The target was oxidized purine nucleoside triphosphate hydrolase from Actinomycetes.

Target sequence: MNLPLTCECLLTRTTEAGVTEMLIGLKKTGFGLGKHVMPGGKVEPGESLEDACAREVLEETGLVVDVDDLVPRGAVTFRFPTRPEWDVFVAIFACDRFEGEVAETDELAAQWYPVGAPPFERMWDDAKYWLPIVLAGHQLDAEITLNDDNETVADVRYANEYDGHDDA

Starting binder: MKDFVLEVSKNHPYRREWARIKAAYAAGEITEEEYDRQATNLLRRIRRHRRVYEQAGLPFPYRLTER

This is the structural model for those sequences.
Amino acid sequence: MNLPLTCECLLTRTTEAGVTEMLIGLKKTGFGLGKHVMPGGKVEPGESLEDACAREVLEETGLVVDVDDLVPRGAVTFRFPTRPEWDVFVAIFACDRFEGEVAETDELAAQWYPVGAPPFERMWDDAKYWLPIVLAGHQLDAEITLNDDNETVADVRYANEYDGHDDA
Amino acid sequence: MKDFVLEVSKNHPYRREWARIKAAYAAGEITEEEYDRQATNLLRRIRRHRRVYEQAGLPFPYRLTER
């Protein structure tokens, strides 16, 4: 039986000063309220992963991305042993091309952060175990298990060395 | 020499990259060995994309035929 499907998008830009930034926002509603997250959300019936990703980026930030510009960066599965109904599959995409300007929405208040200084203290504890992999351009393939507090990471399993090829 | 067919739109980045690799070889800018390396790298990235869809339990939206 498949887990609930979600997607998240690592949107990046490079400023005129040559600083690469990523878009991270304060979650204003729903699961994860009060955490800083990348734009994303649930995959709806009939959507491809890329269609869901582009739709969520638009809904949450106002930015328009072309599905063909989304670069797959793998996936992570989250396990909550004390709340297994929260278990979830997250497909990760990266994108450095978009139209529009970031707008605050009812769901997310996003702003740009330097990729060299991720706001980990404002994010879920798990982010420090997977976000650096995606920022380095590698394919993410991990299963992360939370502690009984449903907040902190108990265990991380990465795909073995045959899936850890240098790539993209 | 590596060869494959990916059924995607004419402007899709995978199609553009494949065209660039072929053109570089045809122009003598890269060796056959380098062509095979770049084509293998591209094919690996497409297969990884397909793996995400397999993990999600969704049909992969592109057709890949290896020759």
């Amino acid at each position: 039986m498949n887990l609930p499907l979600t997607c998240e998008c690592l949107l990046t830009r490079t400023t005129e000063a040559g600083v690469t930034e990523m878009l991270i926002g304060l979650k204003k509603t729903g699961f994860g309220l009060g955490k800083h997250v990348m734009p994303g959300g649930k995959v709806e019936p009939g959507e491809s992963l890329e269609d869901a990703c582009a739709r969520e980026v638009l809904e949450e930030t106002g930015l328009v991305v072309d599905v063909d510009d989304l670069v797959p960066r793998g996936a992570v599965t989250f396990r909550f042993p004390t709340r297994p109904e929260w278990d979830v599959f997250v497909a990760i995409f990266a994108c450095d091309r978009f139209e529009g300007e970031v707008a605050e929405t009812d769901e997310l208040a996003a702003q740009w952060y330097p990729v060299g200084a991720p706001p980990f203290e404002r994010m879920w504890d798990d982010a420090k175990y997977w976000l650096p992999i995606v920022l380095a351009g590698h394919q993410l393939d991990a299963e992360i298990t939370l502690n009984d507090d449903n907040e902190t990471v108990a265990d991380v399993r990465y795909a073995n060395e045959y899936d850890g090829h240098d790539d993209a | 020499m590596k060869d494959f067919v990916l059924e995607v739109s004419k402007n899709h980045p995978y199609r553009r990259e494949w065209a660039r690799i072929k053109a570089a070889y045809a122009a003598g800018e890269i060796t056959e060995e380098e062509y095979d390396r770049q084509a293998t790298n591209l094919l690996r990235r497409i297969r990884r994309h397909r793996r995400v869809y397999e993990q999600a339990g969704l049909p992969f939206p592109y057709r890949l035929t290896e020759r």

All structures and outcomes here were computed rather than measured, with each change judged from its predicted interface.

## Round 1: R48H/Q55E

R48H/Q55E was predicted to destabilize the complex greatly compared with the starting design. Both positions sat in the binder's second helix, where R48 had rested against target Q139 and formed a salt bridge with target D167. Binder Q55 had touched target F89 and hydrogen bonded to target D141, so a glutamate there may have been repelled by the aspartate. The variant could not be placed reliably, and neither substitution could be singled out.

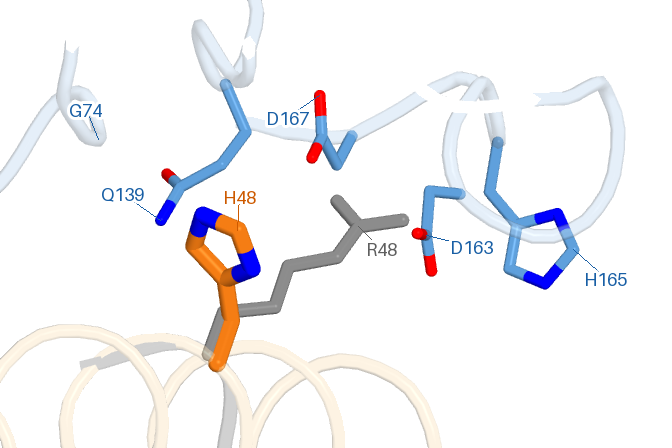
R48H overlaid on the earlier pose near target Q139 and D167, with the old side chain gray, the new one orange and target residues blue. Each close-up shows one of several predicted models, with close polar atoms joined by dashes; only those that persist from model to model count as bonds in the text.

## Round 2: P13E/L58F

With P13E/L58F, the modelled interaction became much weaker than the starting one. Binder P13, in the first helix, had lain against target D68, and binder loop residue L58 against target L5 and L49. No dependable pose emerged, but an acid beside D68 and a rigid ring between the two leucines were both plausible problems.

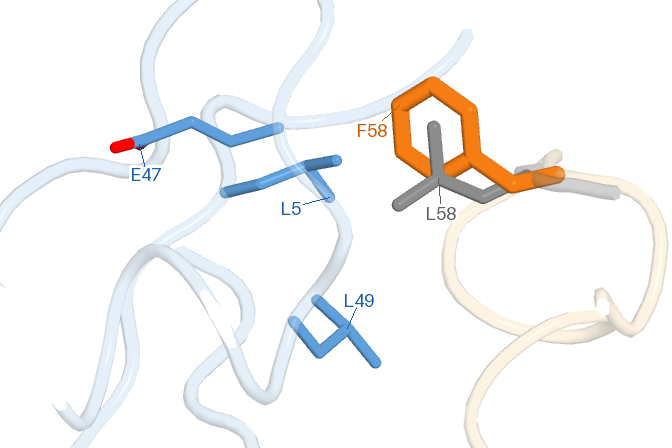
L58F superimposed on the earlier pose, beside target L5, E47 and L49.

## Round 3: R48K/Y62F

R48K/Y62F sharply weakened the modelled interaction relative to the start. The binder shifted, with K48 still touching target Q139 but pairing with target D163 and D166 instead of D167. Binder loop residue Y62 had grazed target D68, whereas F62 had no consistent partner. The new salt bridges did not explain so large a loss, which may have reflected the altered pose.

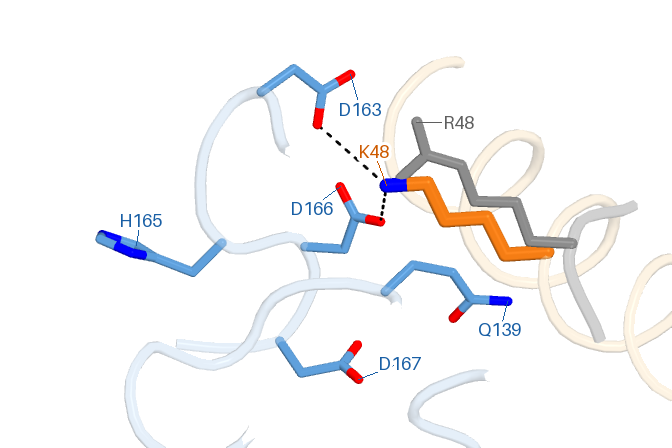
R48K with target Q139, D163, D166 and D167.

## Round 4: A56G/L58F

A56G/L58F was predicted to leave the complex far less stable than the starting one. Binder A56, in the second helix, had nestled against target L5 and F89, next to the hydrophobic contacts of binder L58. Glycine removed a methyl group and may have loosened the helix, while phenylalanine added bulk nearby. Without a trustworthy pose, both remained suspects.

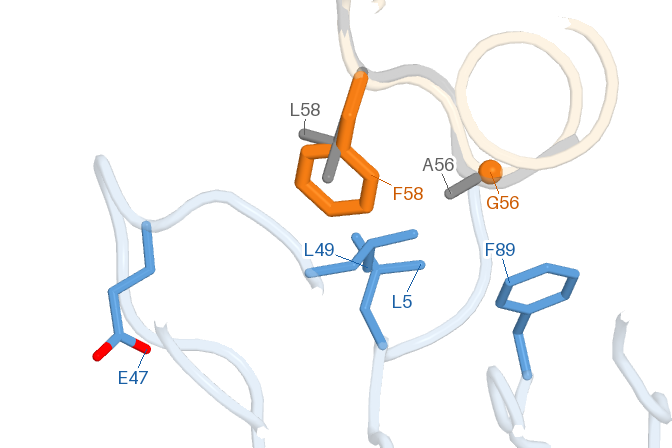
A56G/L58F laid onto the earlier pose, with target L5, L49 and F89.

## Round 5: S9Q/Q55E

S9Q/Q55E also made the starting design's modelled interaction much weaker. Binder S9, in a loop, had only brushed target D68, and the variant's position was uncertain. This second setback involving Q55E fitted the idea that negative charge was unwelcome near target D141, although S9Q could have contributed.

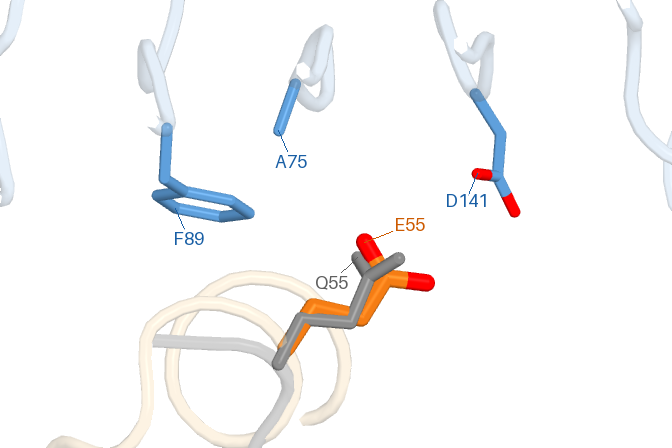
Q55E placed on the earlier pose, near target A75, F89 and D141.

## Round 6: A56L/Y62A

For A56L/Y62A, the prediction was a large destabilization relative to the start. Leucine may have been too big for the space binder A56 had occupied against target L5 and F89, while Y62A stripped an aromatic ring from the binder's loop. No reliable contacts were available to separate these effects.

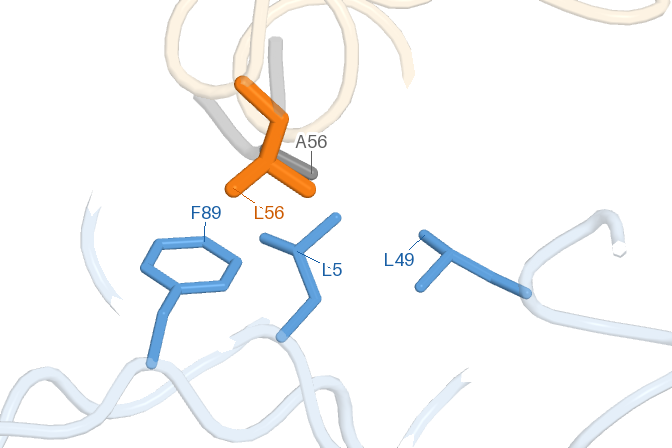
A56L among target L5, L49 and F89.

## Round 7: P13S/Q55E

After P13S/Q55E, the modelled interaction was far weaker than in the starting design. Serine replaced the proline ring that had met target D68, and glutamate again replaced the amide bonded to target D141. The binder had no convincing placement, as in the other variants carrying Q55E, which strengthened the suspicion without isolating that substitution.

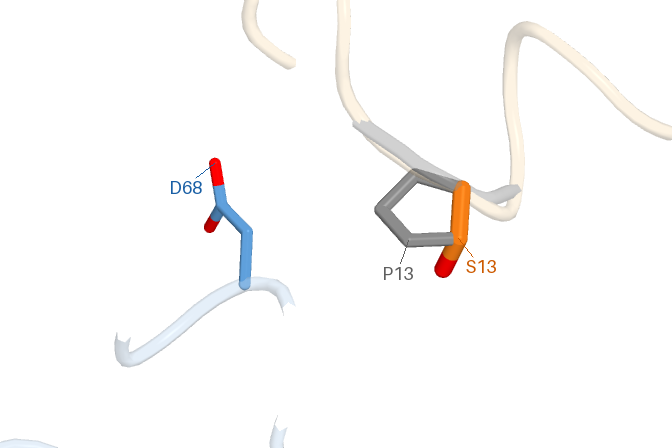
P13S overlaid on the earlier pose, beside target D68.

## Round 8: Y53E/A56M

Y53E/A56M was predicted to destabilize the starting complex severely. Binder Y53, in the second helix, had packed against target L49 and E50 and hydrogen bonded to both, reaching L49 through its backbone. The new contacts were unresolved, but glutamate would have given up the ring's packing and set one acid beside another. Methionine may also have crowded the space around binder position 56.

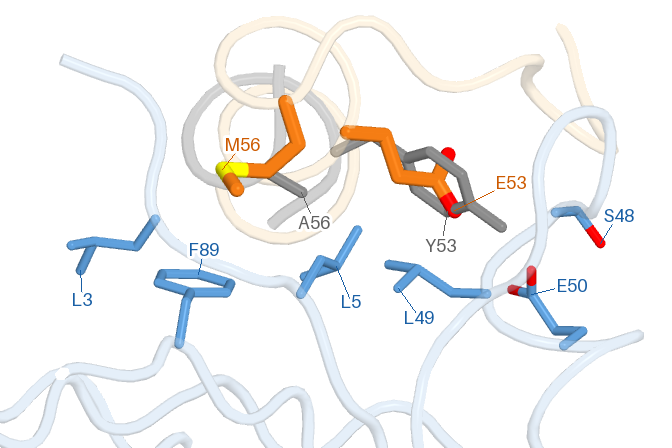
Y53E/A56M with target L5, L49, E50 and F89.

## Round 9: Q55S/A56I

A much weaker modelled interaction than the starting one followed Q55S/A56I. Both original binder residues had touched target F89. Serine was perhaps too short to reach target F89 and D141, and branched isoleucine too bulky to stand in for alanine, though the pose was too uncertain to check.

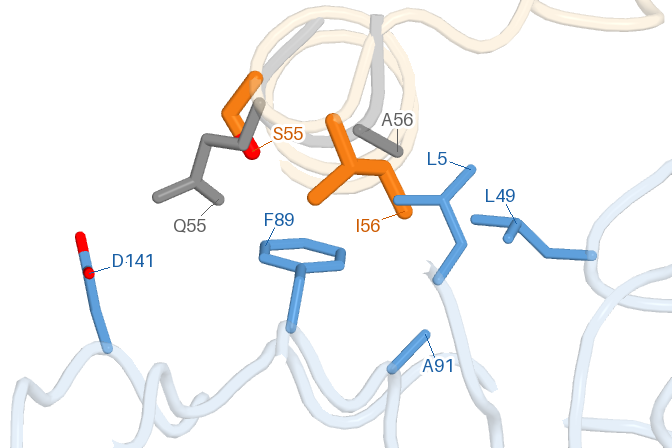
Q55S/A56I superimposed on the earlier pose, near target L5, F89 and D141.

## Round 10: Y53L/Q55H

Y53L/Q55H brought a large predicted destabilization, so the starting binder remained the best design so far. Leucine was hydrophobic but could not supply the tyrosine's hydrogen bonds to target L49 and E50. Histidine may also have fitted less well than glutamine by target F89 and D141. Again, no clear binding arrangement emerged.

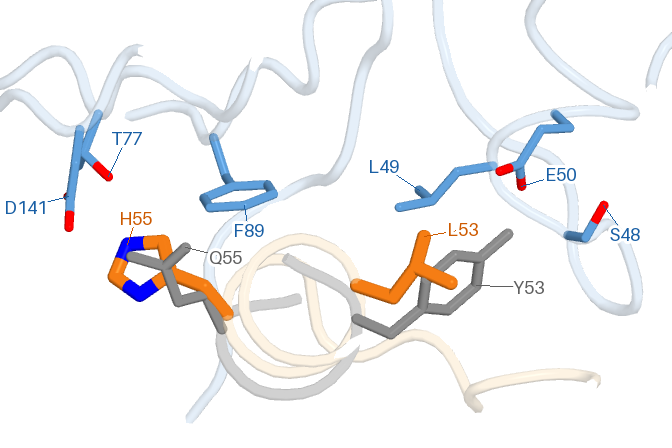
Y53L/Q55H laid onto the earlier pose, with target L49, E50, F89 and D141.

## Round 11: P13G/R48A

P13G/R48A was predicted to stabilize the complex, and this variant became the best design so far. Binder G13 formed a backbone-to-backbone hydrogen bond with target D68, where proline had only packed. Proline lacks a backbone NH, so replacing it plausibly supplied the missing donor.

Nearby, binder S9 gained a hydrogen bond to target D68, and binder R16 gained a salt bridge with target D69 while approaching the like charge of target R97. Binder A48 still touched target Q139, and losing the salt bridge to target D167 was tolerated in this combination.

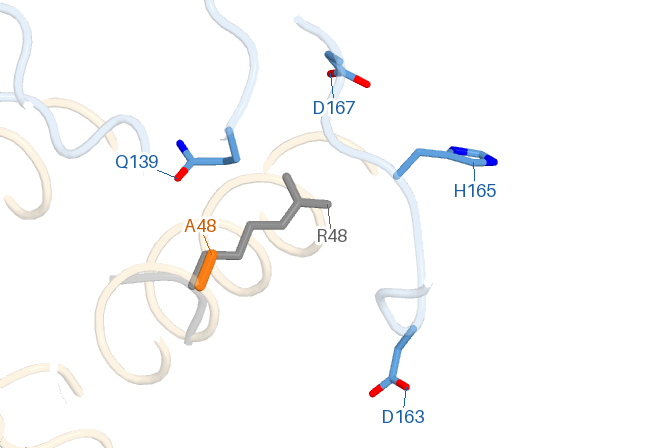
R48A near target Q139, D163, H165 and D167.

## Round 12: S9A/R16L

Adding S9A/R16L to the round 11 design made the modelled interaction much weaker, and the pair was dropped. The nonpolar replacements lost the hydrogen bond to target D68 and the salt bridge to target D69. Binder H12 and G13 also lost their hold on D68, suggesting that these contacts supported one another. Any relief from repulsion by target R97 did not compensate.

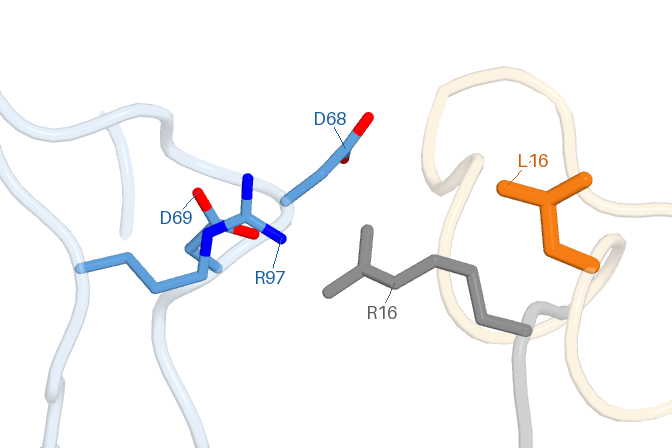
R16L with target D68, D69 and R97.

## Round 13: Y14F/A48H

Y14F/A48H strengthened the modelled interaction over the round 11 design, and both substitutions were carried forward. In the binder's first helix, F14 settled against target P72, which tyrosine had only skimmed. Binder H48 kept the packing against target Q139 and added a hydrogen bond that alanine's side chain could not make.

Elsewhere, binder R45 met target Q139, binder H49 met target F93, and binder Y62 hydrogen bonded to target E50. Either substitution could have driven the gain, but histidine's acceptance here pointed further toward Q55E as the trouble in round 1.

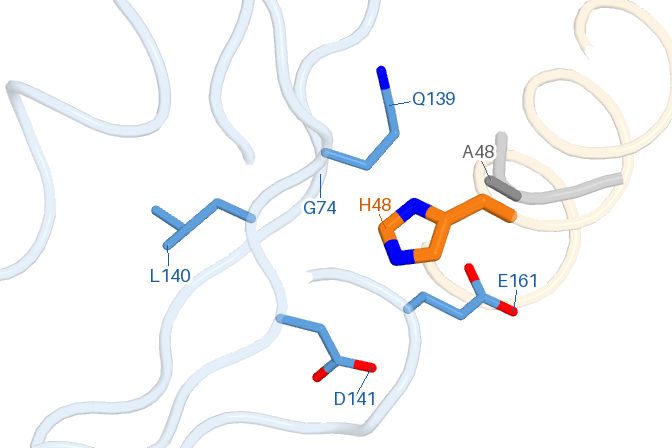
A48H beside target G74, Q139, L140 and D141.

## Round 14: S9P/H12D

S9P/H12D was predicted to destabilize the complex, leaving round 13 as the best design so far. In the binder's loop, P9 lost serine's hydrogen bond to target D68, and D12 hardly reached that residue, possibly because the two acids repelled each other. Binder Y62 also lost its bond to target E50. Binder R16 gained a hydrogen bond to the backbone of target D68 and was no longer close to target R97, but this was not enough.

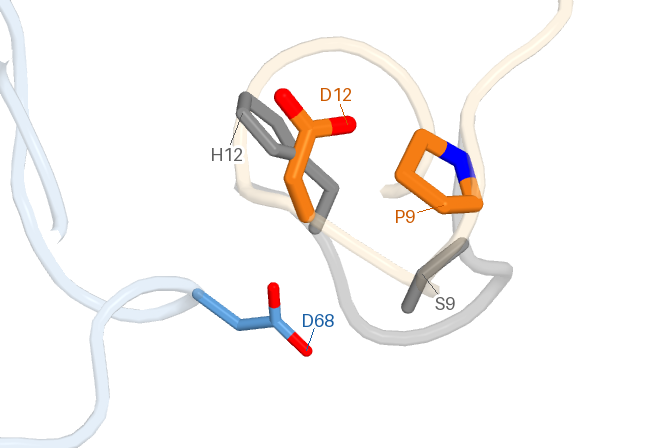
S9P/H12D around target D68.

## Round 15: G13V/R67L

With G13V/R67L, the modelled interaction grew stronger than in the round 13 design, and both were kept. Binder V13 preserved the backbone hydrogen bond with target D68 and added hydrophobic packing against target V71. Binder position 67 had no lasting target contact before or after, so valine was the likelier contributor, although it was not tested alone. The gain came despite binder R45 approaching the positive charge of target R73.

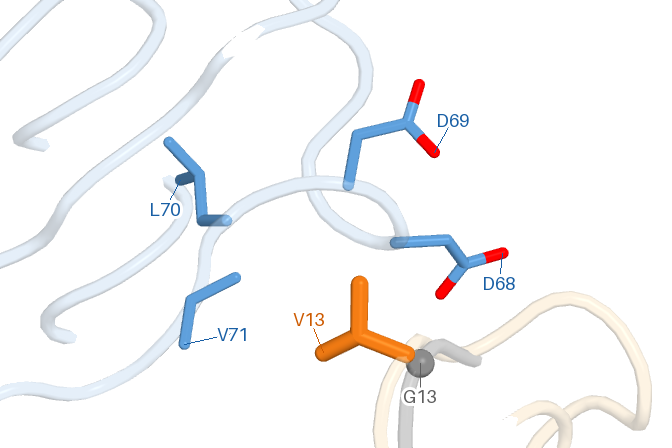
G13V alongside target D68, D69, L70 and V71.

## Round 16: R16F/L58Y

R16F/L58Y was predicted to destabilize the complex greatly relative to the round 15 design. Phenylalanine could not maintain binder R16's salt bridge with target D69, and tyrosine put a larger ring where binder L58 had met target L5 and L49. The variant lacked a reliable pose, but both changes echoed earlier setbacks at these positions.

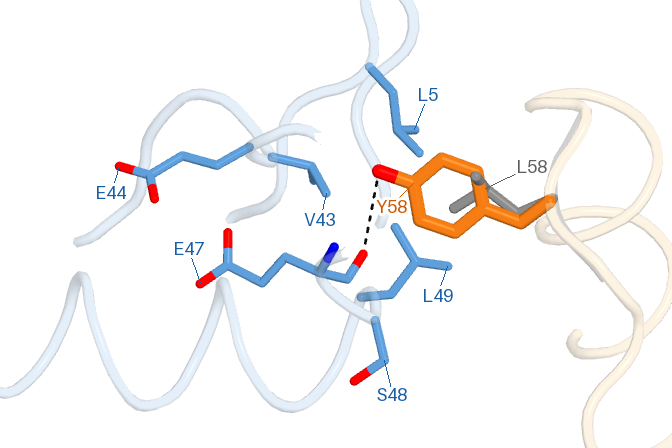
L58Y near target L5, E47 and L49.

## What the predictions favored

The best design overall came from round 15. It carried P13V/Y14F/R48H/R67L and had a confidently placed interface, with a much stronger modelled interaction than the start.

Final binder: MKDFVLEVSKNHVFRREWARIKAAYAAGEITEEEYDRQATNLLRRIRHHRRVYEQAGLPFPYRLTEL

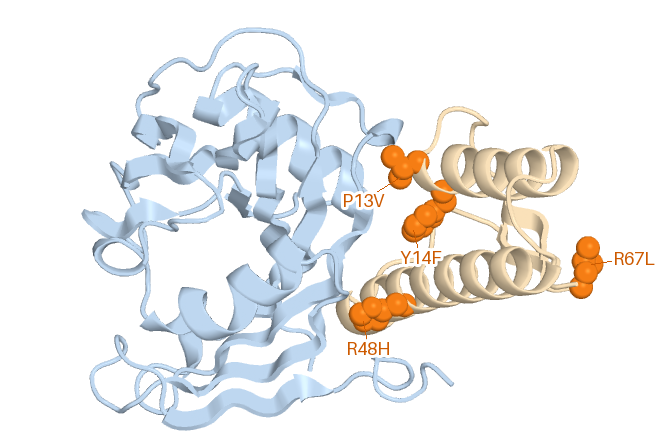
The whole final complex, with the target pale blue, the binder pale orange and side chains that differ from the start as orange spheres.

Along the target stretch from D68 to P72, the predictions favored polar anchors beside hydrophobic packing. On the binder, that meant serine at 9 and histidine at 12 for target D68, and arginine at 16 for target D69. It also meant a free backbone NH and a modest hydrophobic side chain at 13, and phenylalanine at 14 against target P72.

Around the binder's second helix, they favored keeping V52, a small A56 and an aliphatic L58 on the hydrophobic surface formed by target L5, L49 and F89, with neutral Q55 alongside. Binder H49, Y53 and Y62 supplied hydrogen bonds to target E50, and binder H48 supplied one to target Q139.

The predictions disfavored variants with acids at binder positions 12, 13, 53 or 55, all near acidic target residues. The same held for hydrophobic replacements at 16 or 53, glycine or bulky side chains at 56, and aromatic rings at 58. Because every round changed two residues, these preferences were inferences from paired substitutions.